Researcher: The starting design is a 93-residue minibinder against a GNAT family acetyltransferase from the Bacteroidota/Chlorobiota group.

Target: MTTNIAEQIANLLNERNQLTIQYTADKILENSENYVYLLEEEKIIACAESKCVQWYQWEISHVLVAKDYEGKGFGNKILNEAEIKAKTGNAKILQCTIRTNNENSIRLFSRNGYVQVNRFFYPKSGNWVYVYQKSISQN

Binder: QYNYFRDAPPPSGDVEADDIIVTLQRNRGGYAWYVYIWKDGDDPDSVGAVYQSSPDPLSRDEAEAEARRIAREATGDPDPDIELVINLEEISR

Folding the sequences together gives this model.
Amino acid sequence: MTTNIAEQIANLLNERNQLTIQYTADKILENSENYVYLLEEEKIIACAESKCVQWYQWEISHVLVAKDYEGKGFGNKILNEAEIKAKTGNAKILQCTIRTNNENSIRLFSRNGYVQVNRFFYPKSGNWVYVYQKSISQN
Amino acid sequence: QYNYFRDAPPPSGDVEADDIIVTLQRNRGGYAWYVYIWKDGDDPDSVGAVYQSSPDPLSRDEAEAEARRIAREATGDPDPDIELVINLEEISR
């Protein structure tokens, strides 16, 4: 991951800014190994973060599609890349945490076989969240 | 049914927790438990560590006792400050 790509990812995250923190290129670079992304001529089309939260469980977060590329199936494409990364790491459970008002993300993950397993209020973000999971079959 | 809990390594005992949320979720006539931990300095919009029960349903008291034990073991804190959430609606089918 180059500094230019990290800056583009940070900008996409900050544009969705219902977050409690601001992202920097340096913060993205610190976790660069977690990110998957698609490029067109060095411009980010889509990105996601896929990280191990324990030895068999991976969380997929920060699924973003650049505005100019919305509605073209890139959300499904980048989610598949994030899942491949987790499967390469021997994931058995894939998880995401979705704000209850984020209808686009709920549809994306639901269409890709994720099911709601939980709901809670997280005081630090001030959001109600769903937890969605997908189990990975062996083989 | 696969039971990943049997084969998982034990919690490390060194997870630095900023916040801990334990959920008990109604599931197939009993409860499943989940432990969500945010580490100090973690992104508040992304969980730092996650533990969960096997798919086999537990009584409410068993689920709570197990989840609280996991929180103690993961953090090394004998009395961690836990927010308990009990979801009475059946979500999984």

How does the binder sit?

Modeller: Every structure and binding outcome here is computed rather than measured. The binder's strands set I21, W38 and V85 against target F120, with the first two also reaching target Y122. Binder T23, Y36 and N87 hydrogen-bond to target N118, and V50 makes a backbone hydrogen bond to target Q54. The N-terminal loop lies over target W55 and Y56.

Researcher: That is our template, which we replace whenever a variant improves on it. Binder Y4 touches target Y56, K92 and I93, and P9 touches target W55. What happens to binding if we go with Y4P and P9L?

Modeller: It is predicted to stay roughly unchanged. P4 keeps only target I93, while L9 still meets W55, suggesting that the tyrosine's broader contact is dispensable.

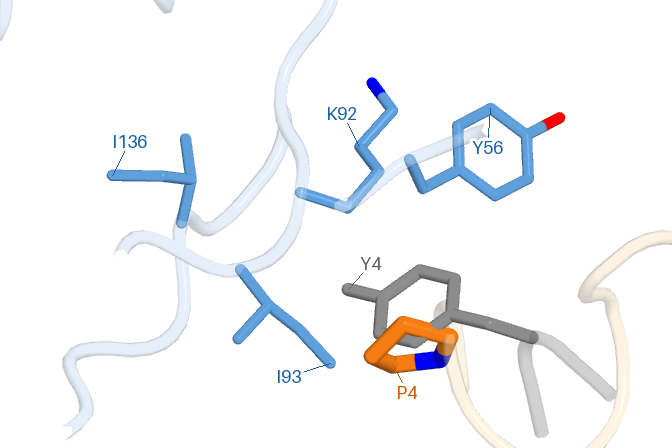
Y4P beside target Y56, K92 and I93, with the old side chain gray, the new one orange and target residues blue. Throughout, dashed lines are the polar contacts of just the one model drawn; the description keeps to bonds found in a majority of the models.

Researcher: Binder Y34, on strand 2, rests on target V117. Would Y34V hurt the binder's grip?

Modeller: Yes, it is expected to weaken binding. Valine only grazes target N118, and binder Y36 and N87 lose their hydrogen bonds to that residue. The large ring probably supports this polar cluster.

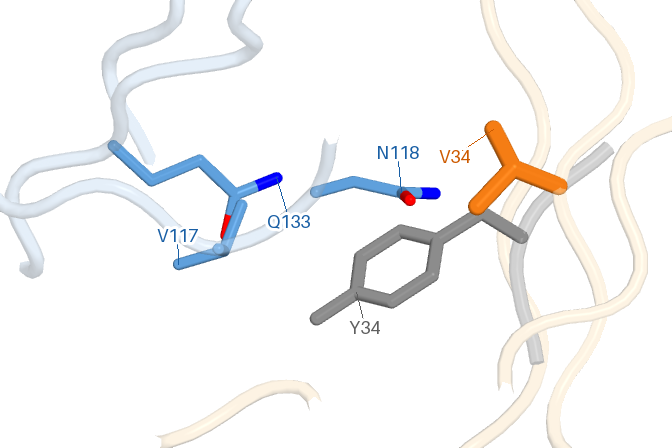
Y34V beside target V117, N118 and Q133.

Researcher: Binder V85, on strand 4, lies against target F120. Comment on whether V85Q favours or disfavours binding.

Modeller: It favours predicted binding, and the template takes it. Glutamine keeps the F120 contact, reaches target F121 and hydrogen-bonds to its backbone. Adding that bond without sacrificing packing likely explains the gain.

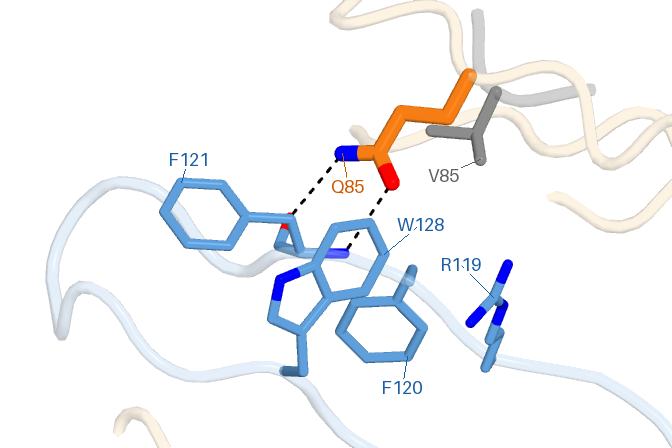
V85Q beside target F120, F121 and W128.

Researcher: Binder loop residue D43 hydrogen-bonds to target Y23 and H62, and Q85 to the F121 backbone. What happens with D43R and Q85F?

Modeller: Modelled binding gets weaker. R43 keeps target Y23 but loses H62, while F85 meets target F120 and W128 without the backbone bond. Either lost bond could be responsible.

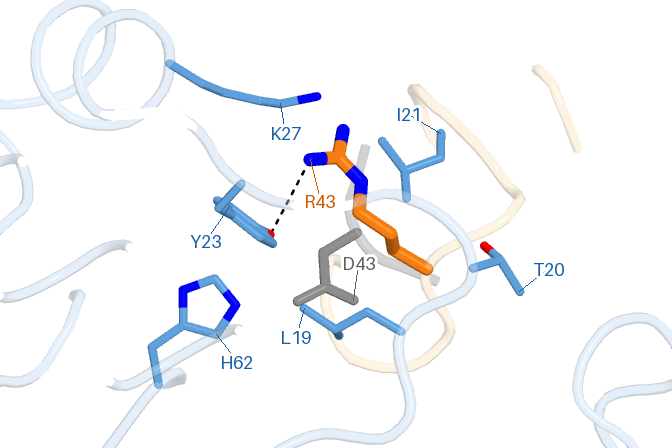
D43R beside target Y23, K27 and H62.

Researcher: Binder P9 sits on target W55. Would P9V loosen the grip?

Modeller: No, predicted binding holds steady. Valine covers the same tryptophan, so proline's ring seems unnecessary.

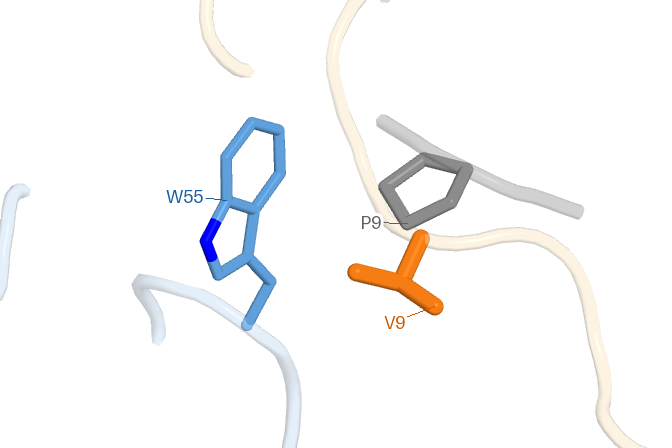
P9V beside target W55.

Researcher: Binder Y4 contacts target Y56, K92 and I93. Does Y4F favour or disfavour binding?

Modeller: Neither, in the prediction. Phenylalanine keeps all those partners, implying that the hydroxyl adds little.

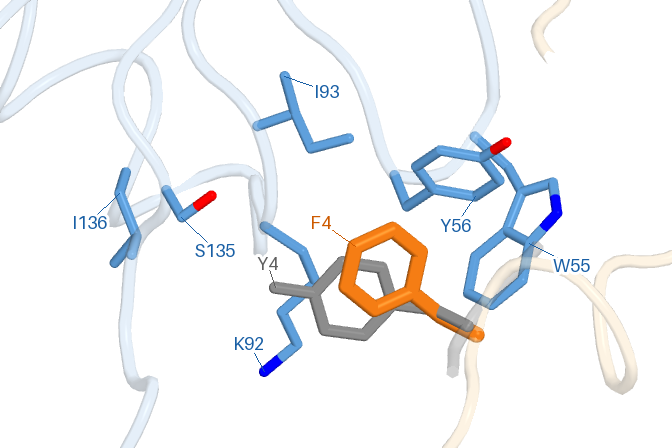
Y4F beside target Y56, K92 and I93.

Researcher: Binder E83, on strand 4, touches target P123. What happens if we go with E83K?

Modeller: Predicted binding gets far weaker, and the binder has no reliable placement. Reversing the charge might be unfavourable in this template, but there are no trustworthy contacts to show why.

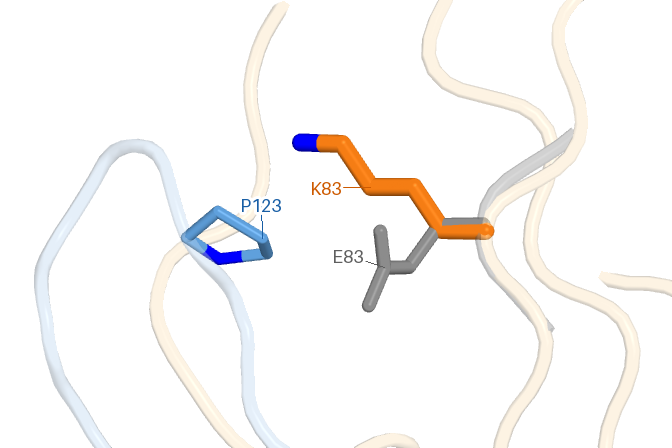
E83K beside target P123, with the variant laid onto the earlier design's pose.

Researcher: Binder W38, on strand 2, lies against target F120 and Y122, while L84, on strand 4, has no stable target contact. Would W38F with L84F hurt the grip?

Modeller: Yes, it is predicted to weaken greatly, leaving the pose uncertain. A smaller ring at 38 may cover the target's aromatics poorly, or extra bulk at 84 may disturb the binder's fold. This variant cannot separate the two.

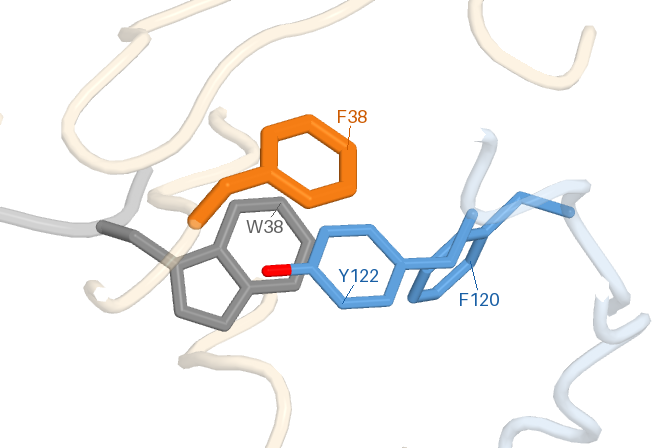
W38F beside target F120 and Y122.

Researcher: Back at binder P9, against target W55, comment on whether P9E favours or disfavours binding.

Modeller: It does neither in the model. Glutamate still touches W55, though binder Y4 loses target K92. Quite different side chains can apparently supply this contact.

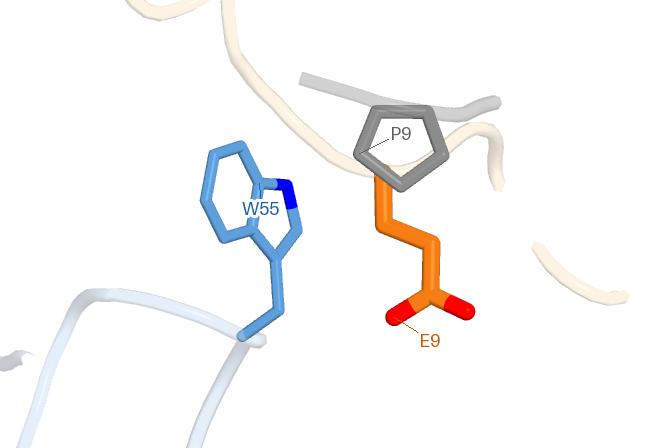
P9E beside target W55.

Researcher: In the binder's middle loop, D45 has a salt bridge to target R99 and a backbone bond to T97. Binder V47 touches target E59 and has a backbone bond to K51. What happens with D45S and V47I?

Modeller: Nothing really; computed binding is about the same. S45 merely brushes target H62, and I47 keeps valine's contacts. The salt bridge appears expendable.

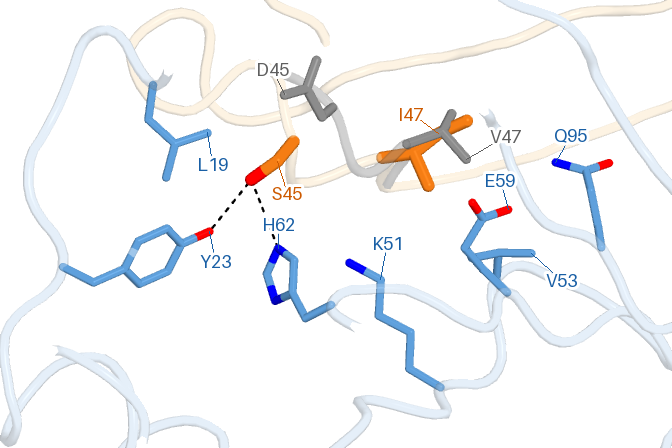
D45S and V47I beside target K51, E59 and H62.

Researcher: Binder D19, on strand 1, hydrogen-bonds to target Y122 and pairs with K124. Binder V47 still meets target K51 and E59. Would D19L with V47I hurt the grip?

Modeller: No, it is predicted to improve, and both edits enter the template. Binder L19 lies against target Y122 and P123, and I47 keeps the backbone bond. The salt bridges to target K124 go, while binder D43 gains one to target K27. Leucine plausibly suits those rings better than a charge does, although neither edit appears alone.

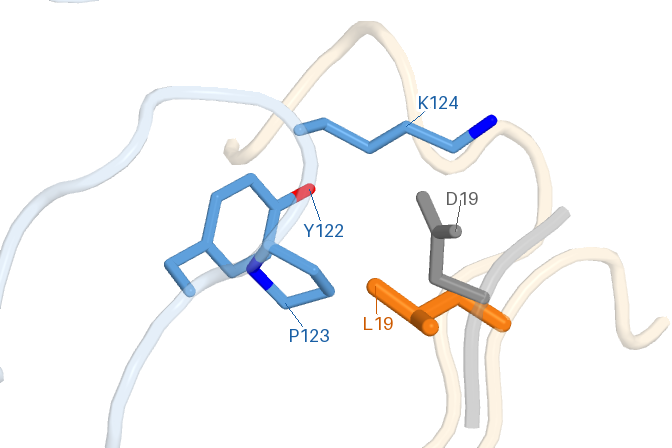
D19L beside target Y122, P123 and K124.

Researcher: Binder Y34 now contacts target V117 and N118, and A49, on strand 3, grazes target V53. Does Y34F with A49M favour or disfavour binding?

Modeller: Neither is predicted. F34 keeps both partners, and M49 only skims target V53 and Q54. Set beside Y34V, this suggests the ring matters more than its hydroxyl.

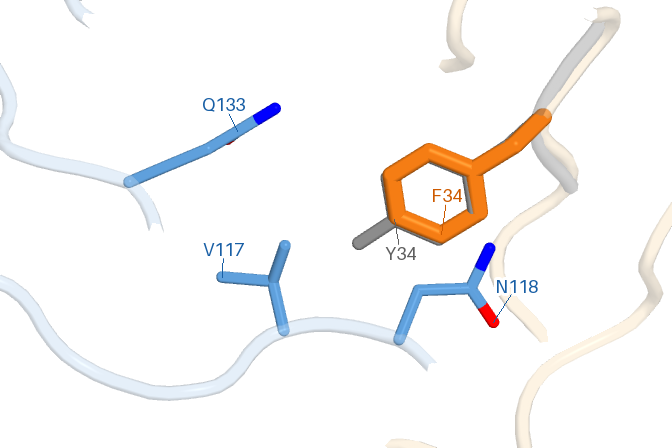
Y34F beside target V117, N118 and Q133.

Researcher: Binder T23, on strand 1, packs against and hydrogen-bonds to target N118. Binder Q52, on strand 3, bonds to target Q133. What happens with T23D and Q52S?

Modeller: Computed binding gets much weaker, and the pose shifts. D23 keeps the hydrogen bond but loses the packing, while S52 loses target Q133 and scarcely reaches Q57. The added charge, the shorter side chain or both could be at fault.

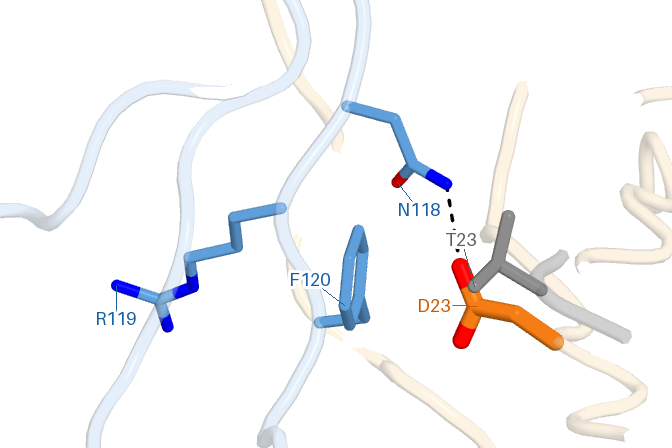
T23D beside target N118, R119 and F120.

Researcher: Binder Q25, on strand 1, touches target N118, and the terminal R93 brushes target V115. Would Q25L with R93Y weaken the grip?

Modeller: No, it is expected to hold steady. L25 grazes target V117 and N118, and Y93 finds no lasting partner. Binder N87 loses its bonds to target N118 and R119, so those seem not to be essential.

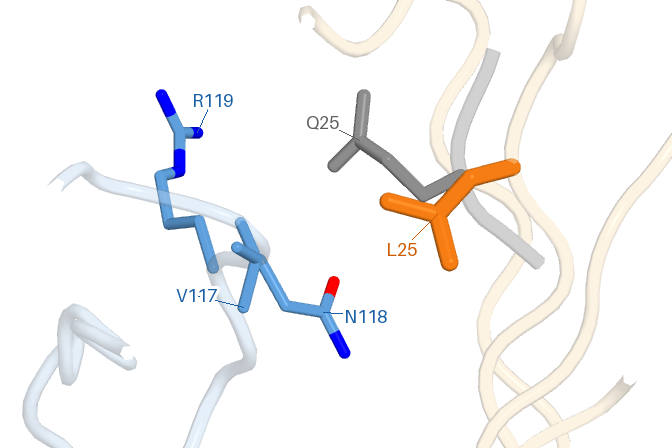
Q25L beside target V117, N118 and R119.

Researcher: Binder E83 still touches target P123. Comment on whether E83K favours or disfavours binding in the current template.

Modeller: It does neither in this prediction, and lysine makes no stable target contact. The same edit fares far worse without D19L and V47I, so its effect may depend on the surrounding sequence. The contacts do not explain the difference.

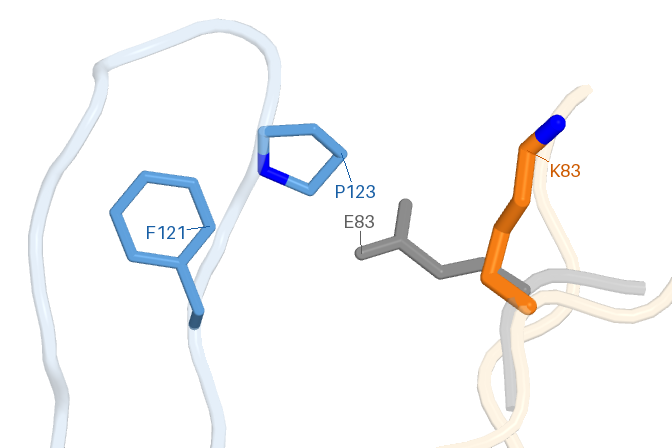
E83K beside target F121 and P123.

Researcher: Binder G48, on strand 3, just reaches target V53. What happens if we go with G48T?

Modeller: Predicted binding improves, and G48T joins the template. Threonine also only grazes V53, so contacts do not account for the gain. Its branched side chain may steady the strand better than flexible glycine.

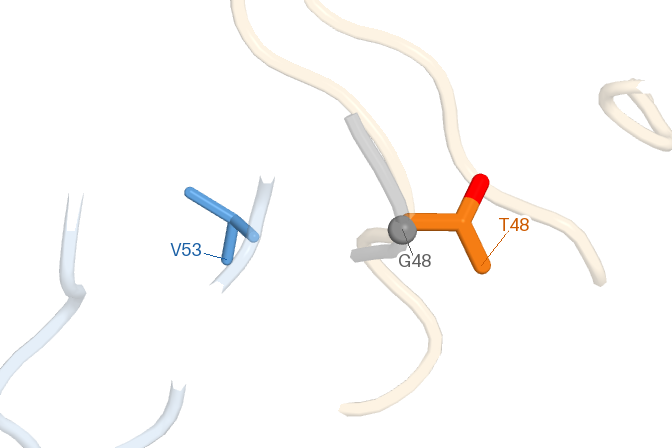
G48T beside target V53.

Researcher: Binder Y2, in the N-terminal loop, rests on target W55 and K92. Would Y2F hurt the grip?

Modeller: No, modelled binding stays level. F2 trades target K92 for Q138 but keeps W55, for which a ring probably suffices.

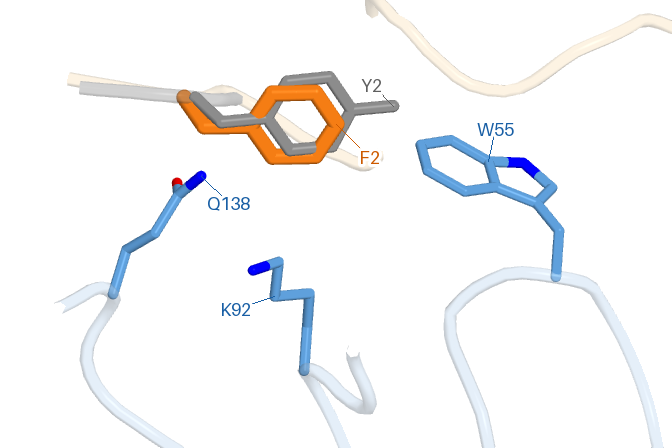
Y2F beside target W55, K92 and Q138.

Researcher: Binder I47 now only skims target K51 and V53. Does I47P favour or disfavour binding?

Modeller: Neither, as computed. P47 makes a backbone bond to target K51 and contacts E59 and T97, but binder D45 loses its own backbone bond to K51. The changes may cancel.

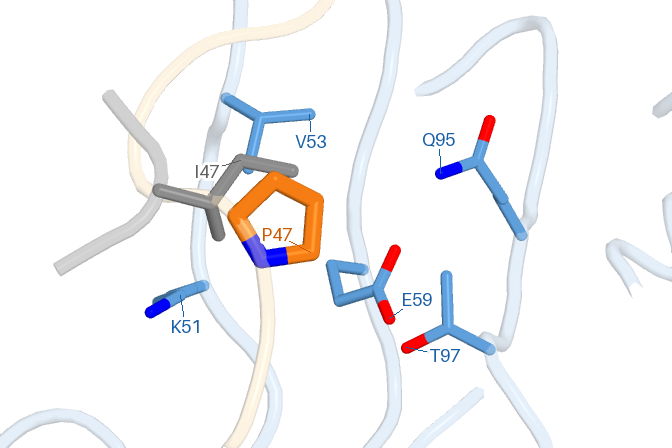
I47P beside target K51, E59 and T97.

Researcher: Binder Q1 has no lasting target contact. What happens with Q1N?

Modeller: Predicted binding is roughly unchanged. Binder Y4 gains a hydrogen bond to target S135, but N1 still has no partner, as might be expected of a loose chain end.

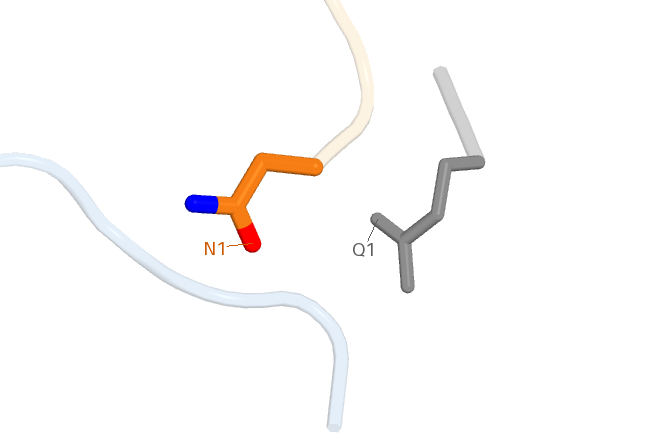
Q1N, with the old binder laid onto the new pose and no target residue close enough to draw.

Researcher: Which design comes out best overall?

Modeller: The template carrying D19L, V47I, G48T and V85Q. It is predicted to bind far better than the start, with a confidently modelled interface.

Its sequence: QYNYFRDAPPPSGDVEADLIIVTLQRNRGGYAWYVYIWKDGDDPDSITAVYQSSPDPLSRDEAEAEARRIAREATGDPDPDIELQINLEEISR

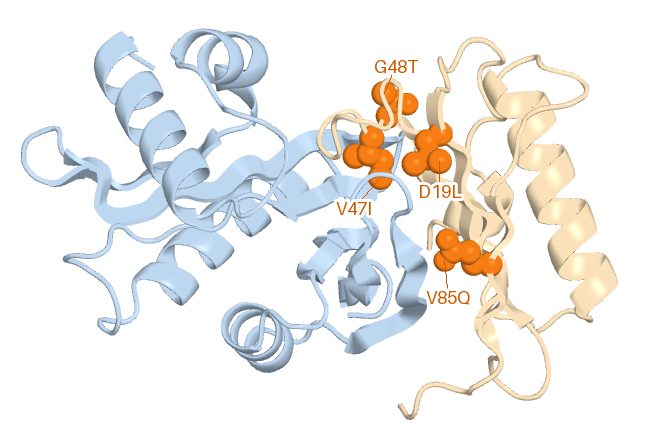
The final complex, with the target pale blue, the binder pale orange and side chains that differ from the start as orange spheres.

Researcher: What does this target want from a binder?

Modeller: The predictions favour nonpolar cover over target F120, Y122 and P123, supplied by binder L19, I21, Y36 and W38, with glutamine at 85 reaching the target's F121 backbone. Around target V117 and N118, they favour an aromatic ring at binder position 34 alongside hydrogen bonds from T23 and Y36. On the binder's third strand, threonine is preferred to glycine at 48, while V50 and Q52 bond to target Q54 and Q133 respectively.

Binder positions 1, 2, 4 and 9 tolerate the edits tried, without predicted gain. The predictions argue against shrinking Y34 to valine and against three pairs whose members remain unseparated: D43R with Q85F, W38F with L84F, and T23D with Q52S. E83K calls for caution, since it is modelled as harmless in one template and very damaging in another.